Researcher: How does an antibody grip a site where small hydrophobic side chains and exposed backbone lie between charged residues? That is the problem posed by this Rieske 2Fe-2S domain-containing protein from Myxococcota.

The target sequence is: MALRVRVCSRLDVQAGALKAFDVTGVTWPVLVTVVDGEVVAVPGVCPHEDVGLATARLDRGELTCPGHGYVFDLRDGKCAHDPTLLLRRYPVTIVGGEIYVDLL

The starting antibody Fv is: VH: EVQLQQSGAELVRPGASVKLSCTASGFTFTKYEIHWVKQRPEQGLEWIGRIIPDNGDTEYDPSFQGKATITADTSSNTAYLELSSLTSEDTAVYYCTRLKGNTLSDLAYWGQGTSVTVSS VL: DIQMTQSPASLSASVGETVTITCRASGNIYNWLAWYQQKQGKSPQLLVYNADNLKDGVPSRFSGSGSGTQYSLKINSLQPEDFGSYYCQHVDFSGRYTFGGGTKLEVK

In silico complex, binder last:
Amino acid sequence: MALRVRVCSRLDVQAGALKAFDVTGVTWPVLVTVVDGEVVAVPGVCPHEDVGLATARLDRGELTCPGHGYVFDLRDGKCAHDPTLLLRRYPVTIVGGEIYVDLL
Amino acid sequence: EVQLQQSGAELVRPGASVKLSCTASGFTFTKYEIHWVKQRPEQGLEWIGRIIPDNGDTEYDPSFQGKATITADTSSNTAYLELSSLTSEDTAVYYCTRLKGNTLSDLAYWGQGTSVTVSS
Amino acid sequence: DIQMTQSPASLSASVGETVTITCRASGNIYNWLAWYQQKQGKSPQLLVYNADNLKDGVPSRFSGSGSGTQYSLKINSLQPEDFGSYYCQHVDFSGRYTFGGGTKLEVK
């Protein structure tokens, strides 16, 4: 059953900026940004190996893992280097100016 | 499919009140805010306010404080707009609408509108 | 307390022409702006969100642009179905919405 949690205010997010938020019940932080005018939220851990993504490079909607340099397209979560890898995107809703995500 | 079905046209006298309804389907009603927008004949759009059905929180444009009251019933997935002390200025089409949900500045889903005519 | 001034209030154009509609805000609105089309007798429909992002399914002849206090909707090569009314809309950081006064686009 999905659990919806408040992550941050819409005032905390900016296009081209990746921000990390600690969320109760989640081991890795939730990373939030804006891609093509939509709020995107992803787990703060690389699916290739357990490397934190909070310091990852974000460039025009592509997230580069600081570990082995695997690149994930935040528009669909797909990896440029390994078609078996997917960076899950949490469903996002904005209610009352607050950003909520649905956890697994 | 997201749908917002609004109640039928109203013909009312000055000084009365009217309560309009907006019934939601195709989405989880408590996860989204519901907005109300007024459009007088041959005029533009005016935002009235919105409700967060999950907790009943409301926000209104200051020009509608005291005129409009927005409520919601989560058991029937219905939002309401009540207009009090009606005058000819309240003659308009009233829309309910919902955000897309993951964007910062949009009213993406609209009901069909309810016509309210205030006549003497 | 952001005021939105939309211009022109009405516009006549022919099929195939390119038109531009503008909205000026009384202060910086940080691209928190949307554009809507309303055909006669119908509900408004979202065209552009966050100033320059086209909603899925909207023809690419529509485009939004601008920053700060000045924003525009451009319609390239008008089609017969594009005639109607257009509105800009801002949402402030308090969650209040403001619409521009509208532009009626009529066939010449």

Modeller: It has to match shape, hydrogen bonds and charge together. All structures and binding effects here are computed, not measured. Numbering runs sequentially along each chain, with no antibody scheme, and each mutant is compared with the running best.

Researcher: Does heavy K31I/N55S favour binding or disfavour it?

Modeller: It strongly disfavours predicted binding. In CDR-H1, heavy K31 makes a salt bridge with target D102 and a backbone hydrogen bond to target R4, while heavy N55 in CDR-H2 has no stable contact. Isoleucine cannot keep that bridge, but the mutant has no reliable pose, and neither mutation can be blamed alone.

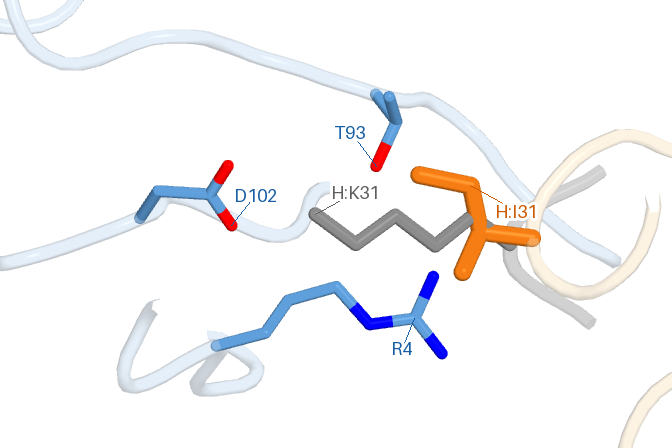
Heavy K31I is shown with the old side chain gray, the new one orange, and target R4, T93 and D102 blue. Only one of the repeated predictions is pictured each time, with dashes for its possible hydrogen bonds; the discussion ignores those that don't recur across predictions.

Researcher: Does the light Y49T mutant still hold onto the target as well as before?

Modeller: No, it is predicted to hold far less well. This framework tyrosine rests against target G37. Threonine may be too short to reach the glycine's backbone, though no dependable pose emerges to confirm that.

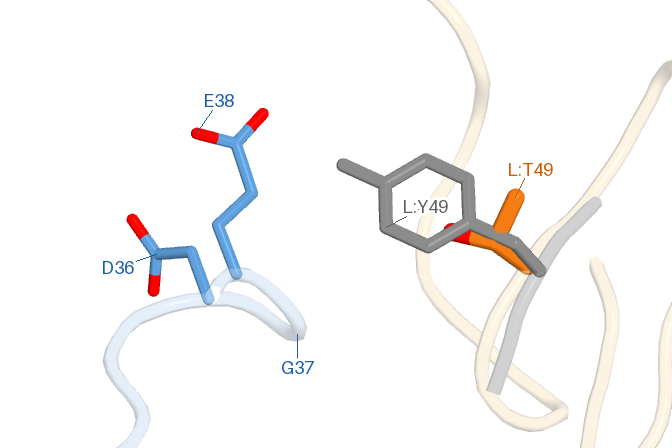
Light Y49T is laid onto the earlier pose beside target D36, G37 and E38.

Researcher: What happens to binding if we go with heavy Y32M/N102D?

Modeller: Predicted binding gets much weaker. Heavy Y32 in CDR-H1 lies against target T93, and heavy N102 in CDR-H3 touches target V92 and pairs backbones with target V39. The new contacts are uncertain. Losing the ring or placing an acid near target E38 could each hurt.

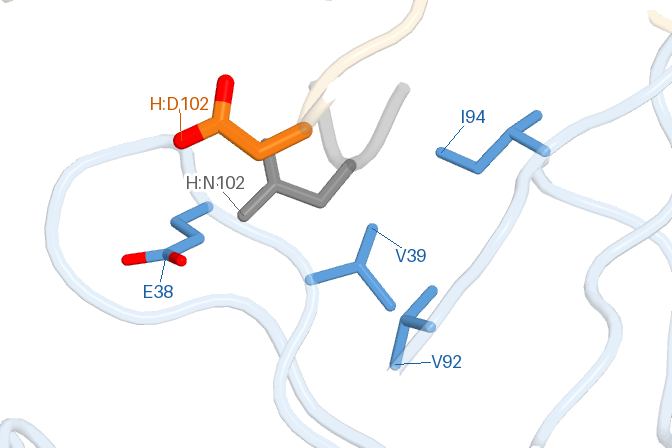
Heavy N102D is shown with target E38, V39, V92 and I94.

Researcher: Could heavy L104W boost affinity?

Modeller: No, it is expected to reduce it sharply. Heavy L104 in CDR-H3 fits against target R10 and V39, with a backbone hydrogen bond to that arginine. The mutant finds no convincing pose, perhaps because tryptophan is too bulky here.

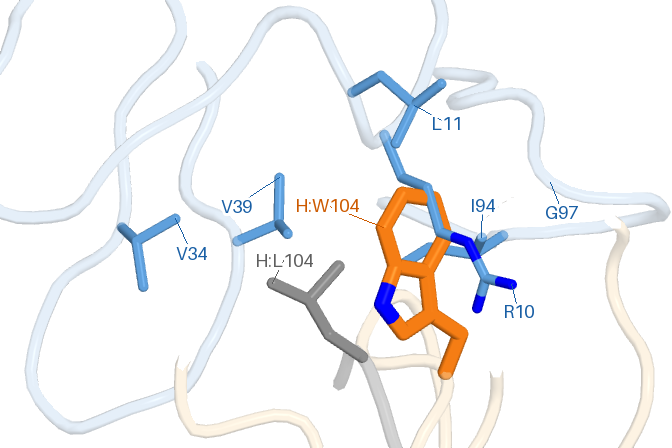
Heavy L104W is laid onto the earlier pose among target R10, L11, V34 and V39.

Researcher: Does heavy I52G with light Y49R help binding or hinder it?

Modeller: It greatly hinders modelled binding. Glycine removes the CDR-H2 side chain that meets target V95, while arginine replaces the ring over target G37 with a flexible charge. Either could explain why the antibody can no longer be placed reliably.

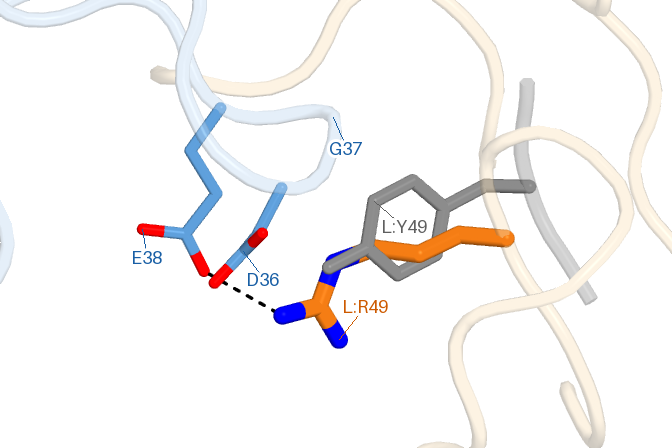
Light Y49R is shown with target D36, G37 and E38.

Researcher: Does the heavy G101K mutant hold on as well as before?

Modeller: No, its predicted hold is weaker. Heavy G101 in CDR-H3 makes a backbone-to-backbone hydrogen bond with target I94, whereas lysine loses it and only grazes target E38. Heavy Y32, N102 and T103 lose their packing, and heavy K31 comes near the like-charged target R4. A side chain here seems to unsettle the surrounding fit.

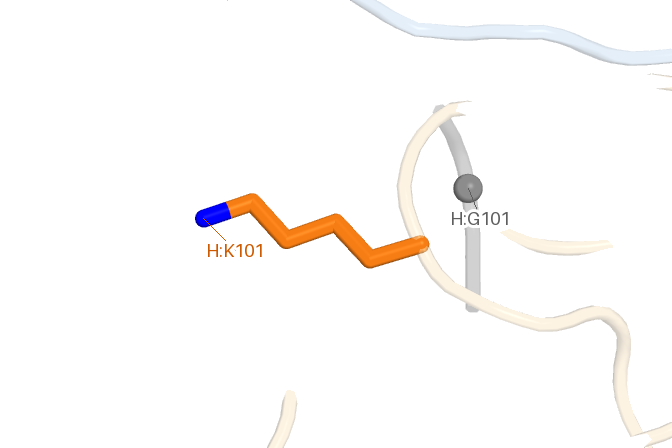
Heavy G101K is shown with no target residue close enough to draw.

Researcher: What happens with heavy G101S plus light D92Y?

Modeller: Computed binding gets far weaker. Both original residues make backbone hydrogen bonds, heavy G101 to target I94 and light D92, in CDR-L3, to target R10. Either loop might be distorted, but without a trustworthy pose the cause stays open.

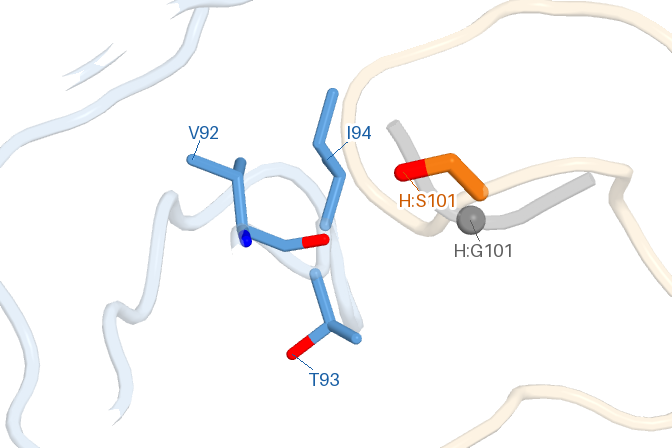
Heavy G101S is laid onto the earlier pose beside target V92, T93 and I94.

Researcher: Could light Y30N strengthen binding?

Modeller: Yes, it is predicted to, and this mutant becomes the running best. Neither residue at this CDR-L1 position makes a lasting target contact, and heavy L104 loses its backbone hydrogen bond to target R10. The contacts do not explain the gain.

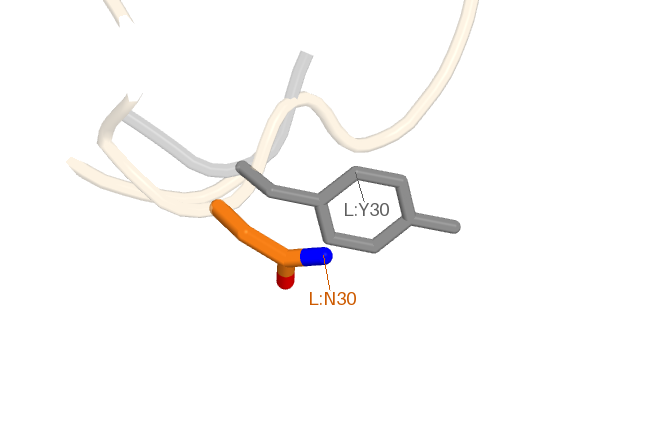
Light Y30N is shown with no target residue within drawing range.

Researcher: Does heavy E33A with light W32E favour binding or disfavour it?

Modeller: It heavily disfavours predicted binding, leaving no credible pose. Heavy E33 in CDR-H1 touches target V95 and hydrogen-bonds to the backbone of target G96, which alanine's side chain cannot do. Light W32 in CDR-L1 covers target R10 and L11. Glutamate might attract the arginine but lacks that broad surface, so both losses may matter.

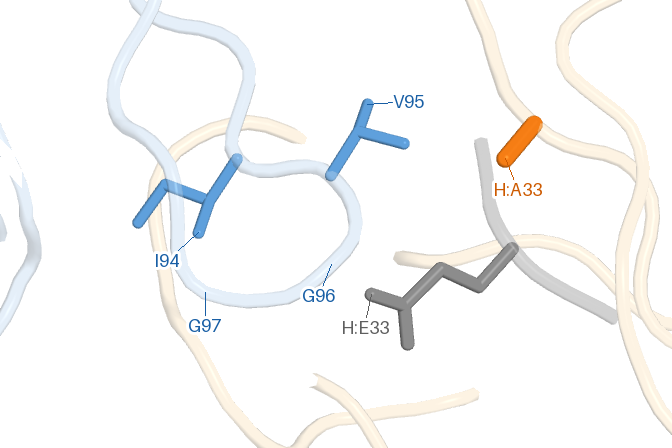
Heavy E33A is shown with target I94, V95, G96 and G97.

Researcher: Does the heavy K31F mutant still grip as well?

Modeller: Yes, about as well in the prediction, so the running best stands. Lysine leans on target R4 and bridges to target D102. Phenylalanine gives up the bridge, but lies against target A2 and R4 with a backbone hydrogen bond to the latter. The exchange appears roughly even.

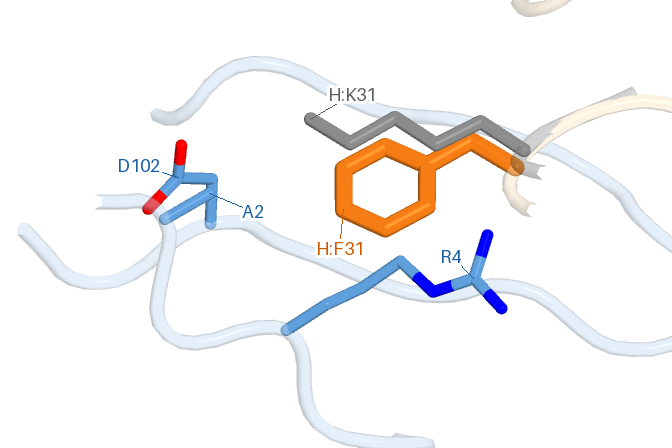
Heavy K31F is shown with target A2, R4 and D102.

Researcher: What happens if we combine heavy K31F with light F93D?

Modeller: Predicted binding improves, and both mutations join the running best. Heavy F31 again trades the salt bridge for contact with target A2, while light position 93 in CDR-L3 touches target L11 before and after. Since heavy K31F alone is neutral, light F93D appears to supply the gain, at least in this pairing. Its negative charge may suit the nearby target R10, although no salt bridge appears.

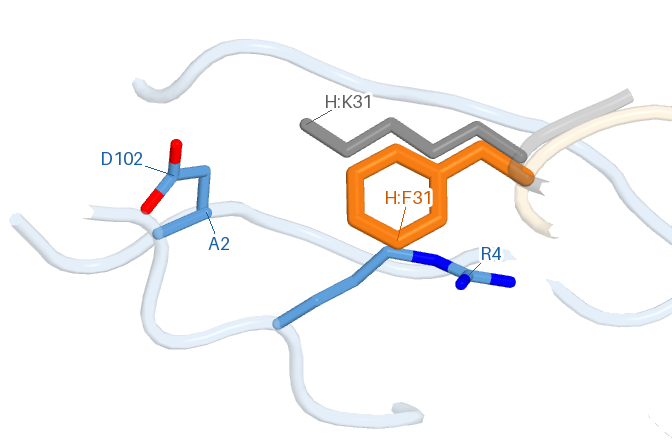
Heavy K31F in this double mutant is shown with target A2, R4 and D102.

Researcher: Could heavy T30I/L104M raise affinity?

Modeller: No, it is expected to stay about level, and neither is kept. Heavy position 30 in CDR-H1 just brushes target R4 either way. Heavy L104 contacts target V39, whereas methionine contacts target R10, so a flexible hydrophobic chain may simply swap one contact for another.

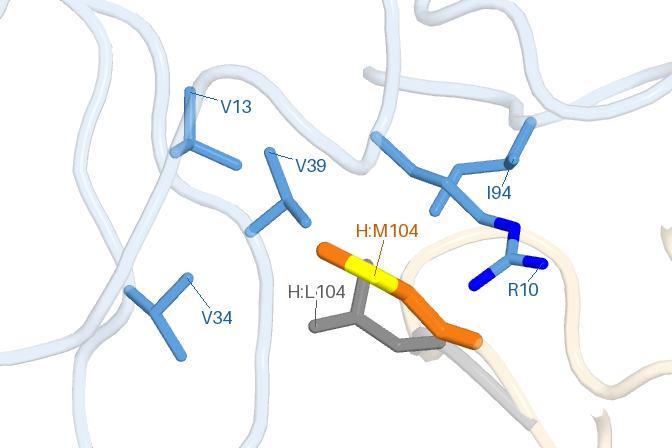
Heavy L104M is shown with target R10, V13, V34, V39 and I94.

Researcher: Does light V91G work for binding or against it?

Modeller: Against it, in the prediction. Light V91 in CDR-L3 only skims target R10, and glycine makes no stable contact. Heavy L104 also loses its packing with target V39, as does light Y49 with target G37, suggesting that the valine supports other interface residues.

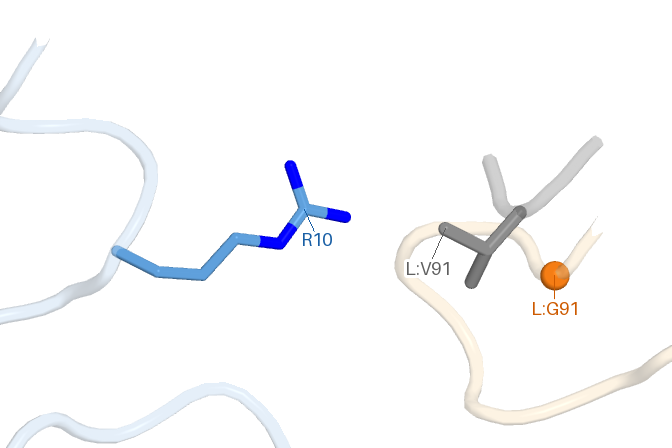
Light V91G is shown with target R10.

Researcher: Does the heavy F31I/G101L mutant keep its hold?

Modeller: No, its modelled hold is far weaker, with no settled pose. The mutations remove the ring against target A2 and R4 and the glycine paired with target I94. Every mutant replacing heavy G101 has fared worse, which makes leucine the likelier cause without isolating it.

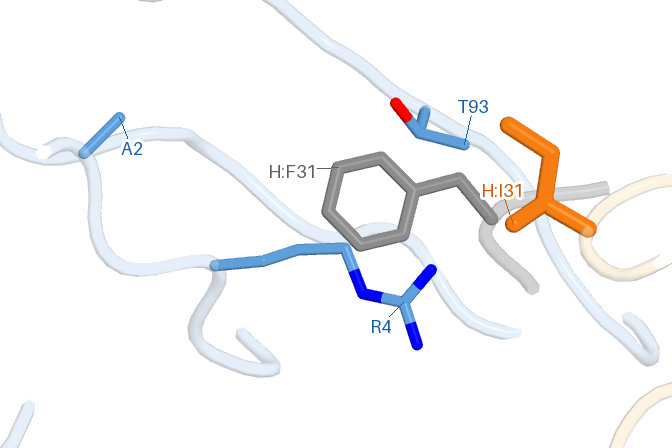
Heavy F31I is shown with target A2, R4 and T93.

Researcher: What happens to binding with heavy L99A and light Y49H?

Modeller: It is predicted to improve, and both enter the running best. Heavy L99 in CDR-H3 has only a glancing contact with target I94, which alanine drops. Light H49 stays against target G37, and heavy L104 gains contact with target V34. Histidine may preserve the flat face that threonine and arginine fail to replace, while alanine may let the loop settle, but their contributions cannot be separated.

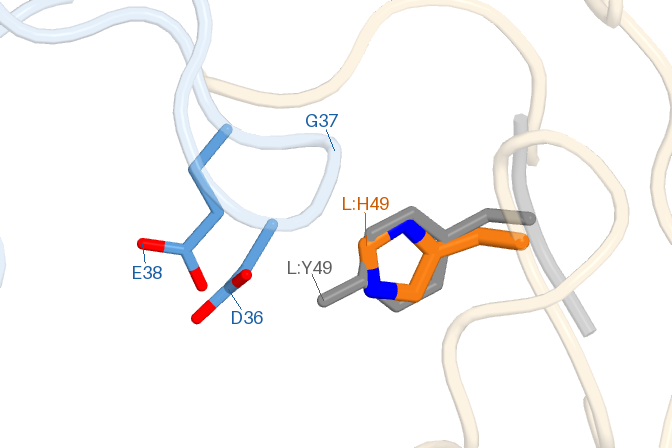
Light Y49H is shown with target D36, G37 and E38.

Researcher: Could heavy F31I alone boost affinity?

Modeller: No, predicted binding stays roughly level, so phenylalanine remains. Isoleucine keeps contact with target R4 and loses target A2. This tolerance casts suspicion on its earlier partners, heavy N55S and G101L, although those mutants have different backgrounds.

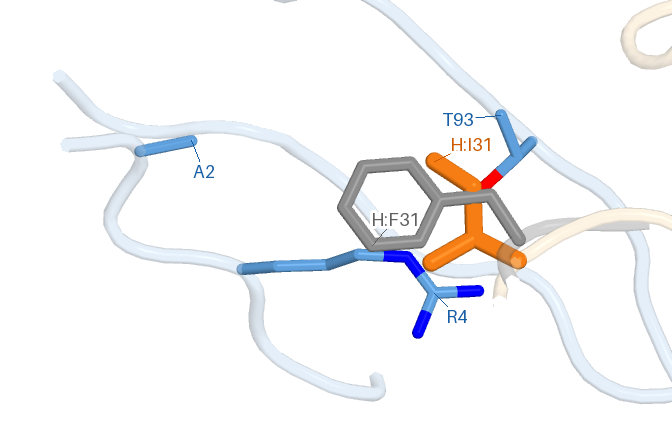
Heavy F31I is shown beside target A2, R4 and T93.

Researcher: Which design is best overall?

Modeller: The one carrying heavy K31F/L99A and light Y30N/Y49H/F93D. Its predicted binding is far better than the starting design's, and its interface is modelled with confidence.

Its sequence is: VH: EVQLQQSGAELVRPGASVKLSCTASGFTFTFYEIHWVKQRPEQGLEWIGRIIPDNGDTEYDPSFQGKATITADTSSNTAYLELSSLTSEDTAVYYCTRAKGNTLSDLAYWGQGTSVTVSS VL: DIQMTQSPASLSASVGETVTITCRASGNINNWLAWYQQKQGKSPQLLVHNADNLKDGVPSRFSGSGSGTQYSLKINSLQPEDFGSYYCQHVDDSGRYTFGGGTKLEVK

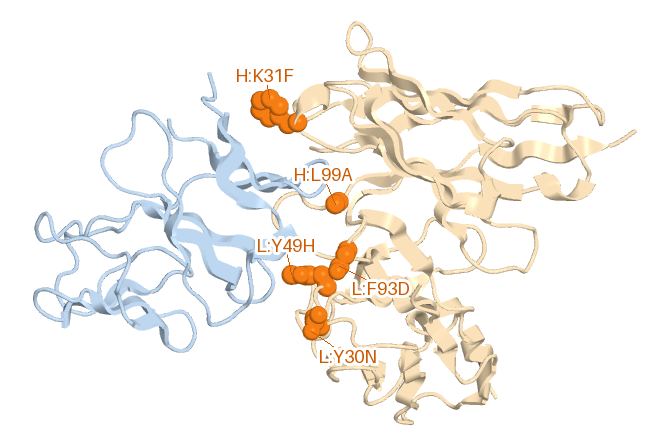
The whole final complex is shown with the target pale blue, the binder pale orange, and side chains that differ from the start as orange spheres.

Researcher: What does this target want from a binder?

Modeller: The predictions favour a CDR-H3 that pairs with exposed backbone, heavy G101 with target I94 and heavy N102 with target V39. Beside them, heavy K100 supplies a positive charge for target E38, and heavy L104 a medium-sized hydrophobic chain for target V34 and V39. Heavy Y32 covers target T93, while heavy E33 and I52 offer a hydrogen bond and nonpolar surface around target V95 and G96. Heavy position 31 is permissive, accommodating lysine, phenylalanine or isoleucine.

On the light chain, they favour tryptophan at 32 over target R10 and L11, and a ring at 49, tyrosine or histidine, against target G37. Light D92 and D93 make backbone hydrogen bonds to target R10, and asparagine is preferred to tyrosine at light position 30 for unexplained reasons.

They argue against replacing heavy G101, putting tryptophan at heavy 104, removing the ring at light 49, or cutting light V91 back to glycine. Even a residue that hardly meets the target can matter to predicted binding.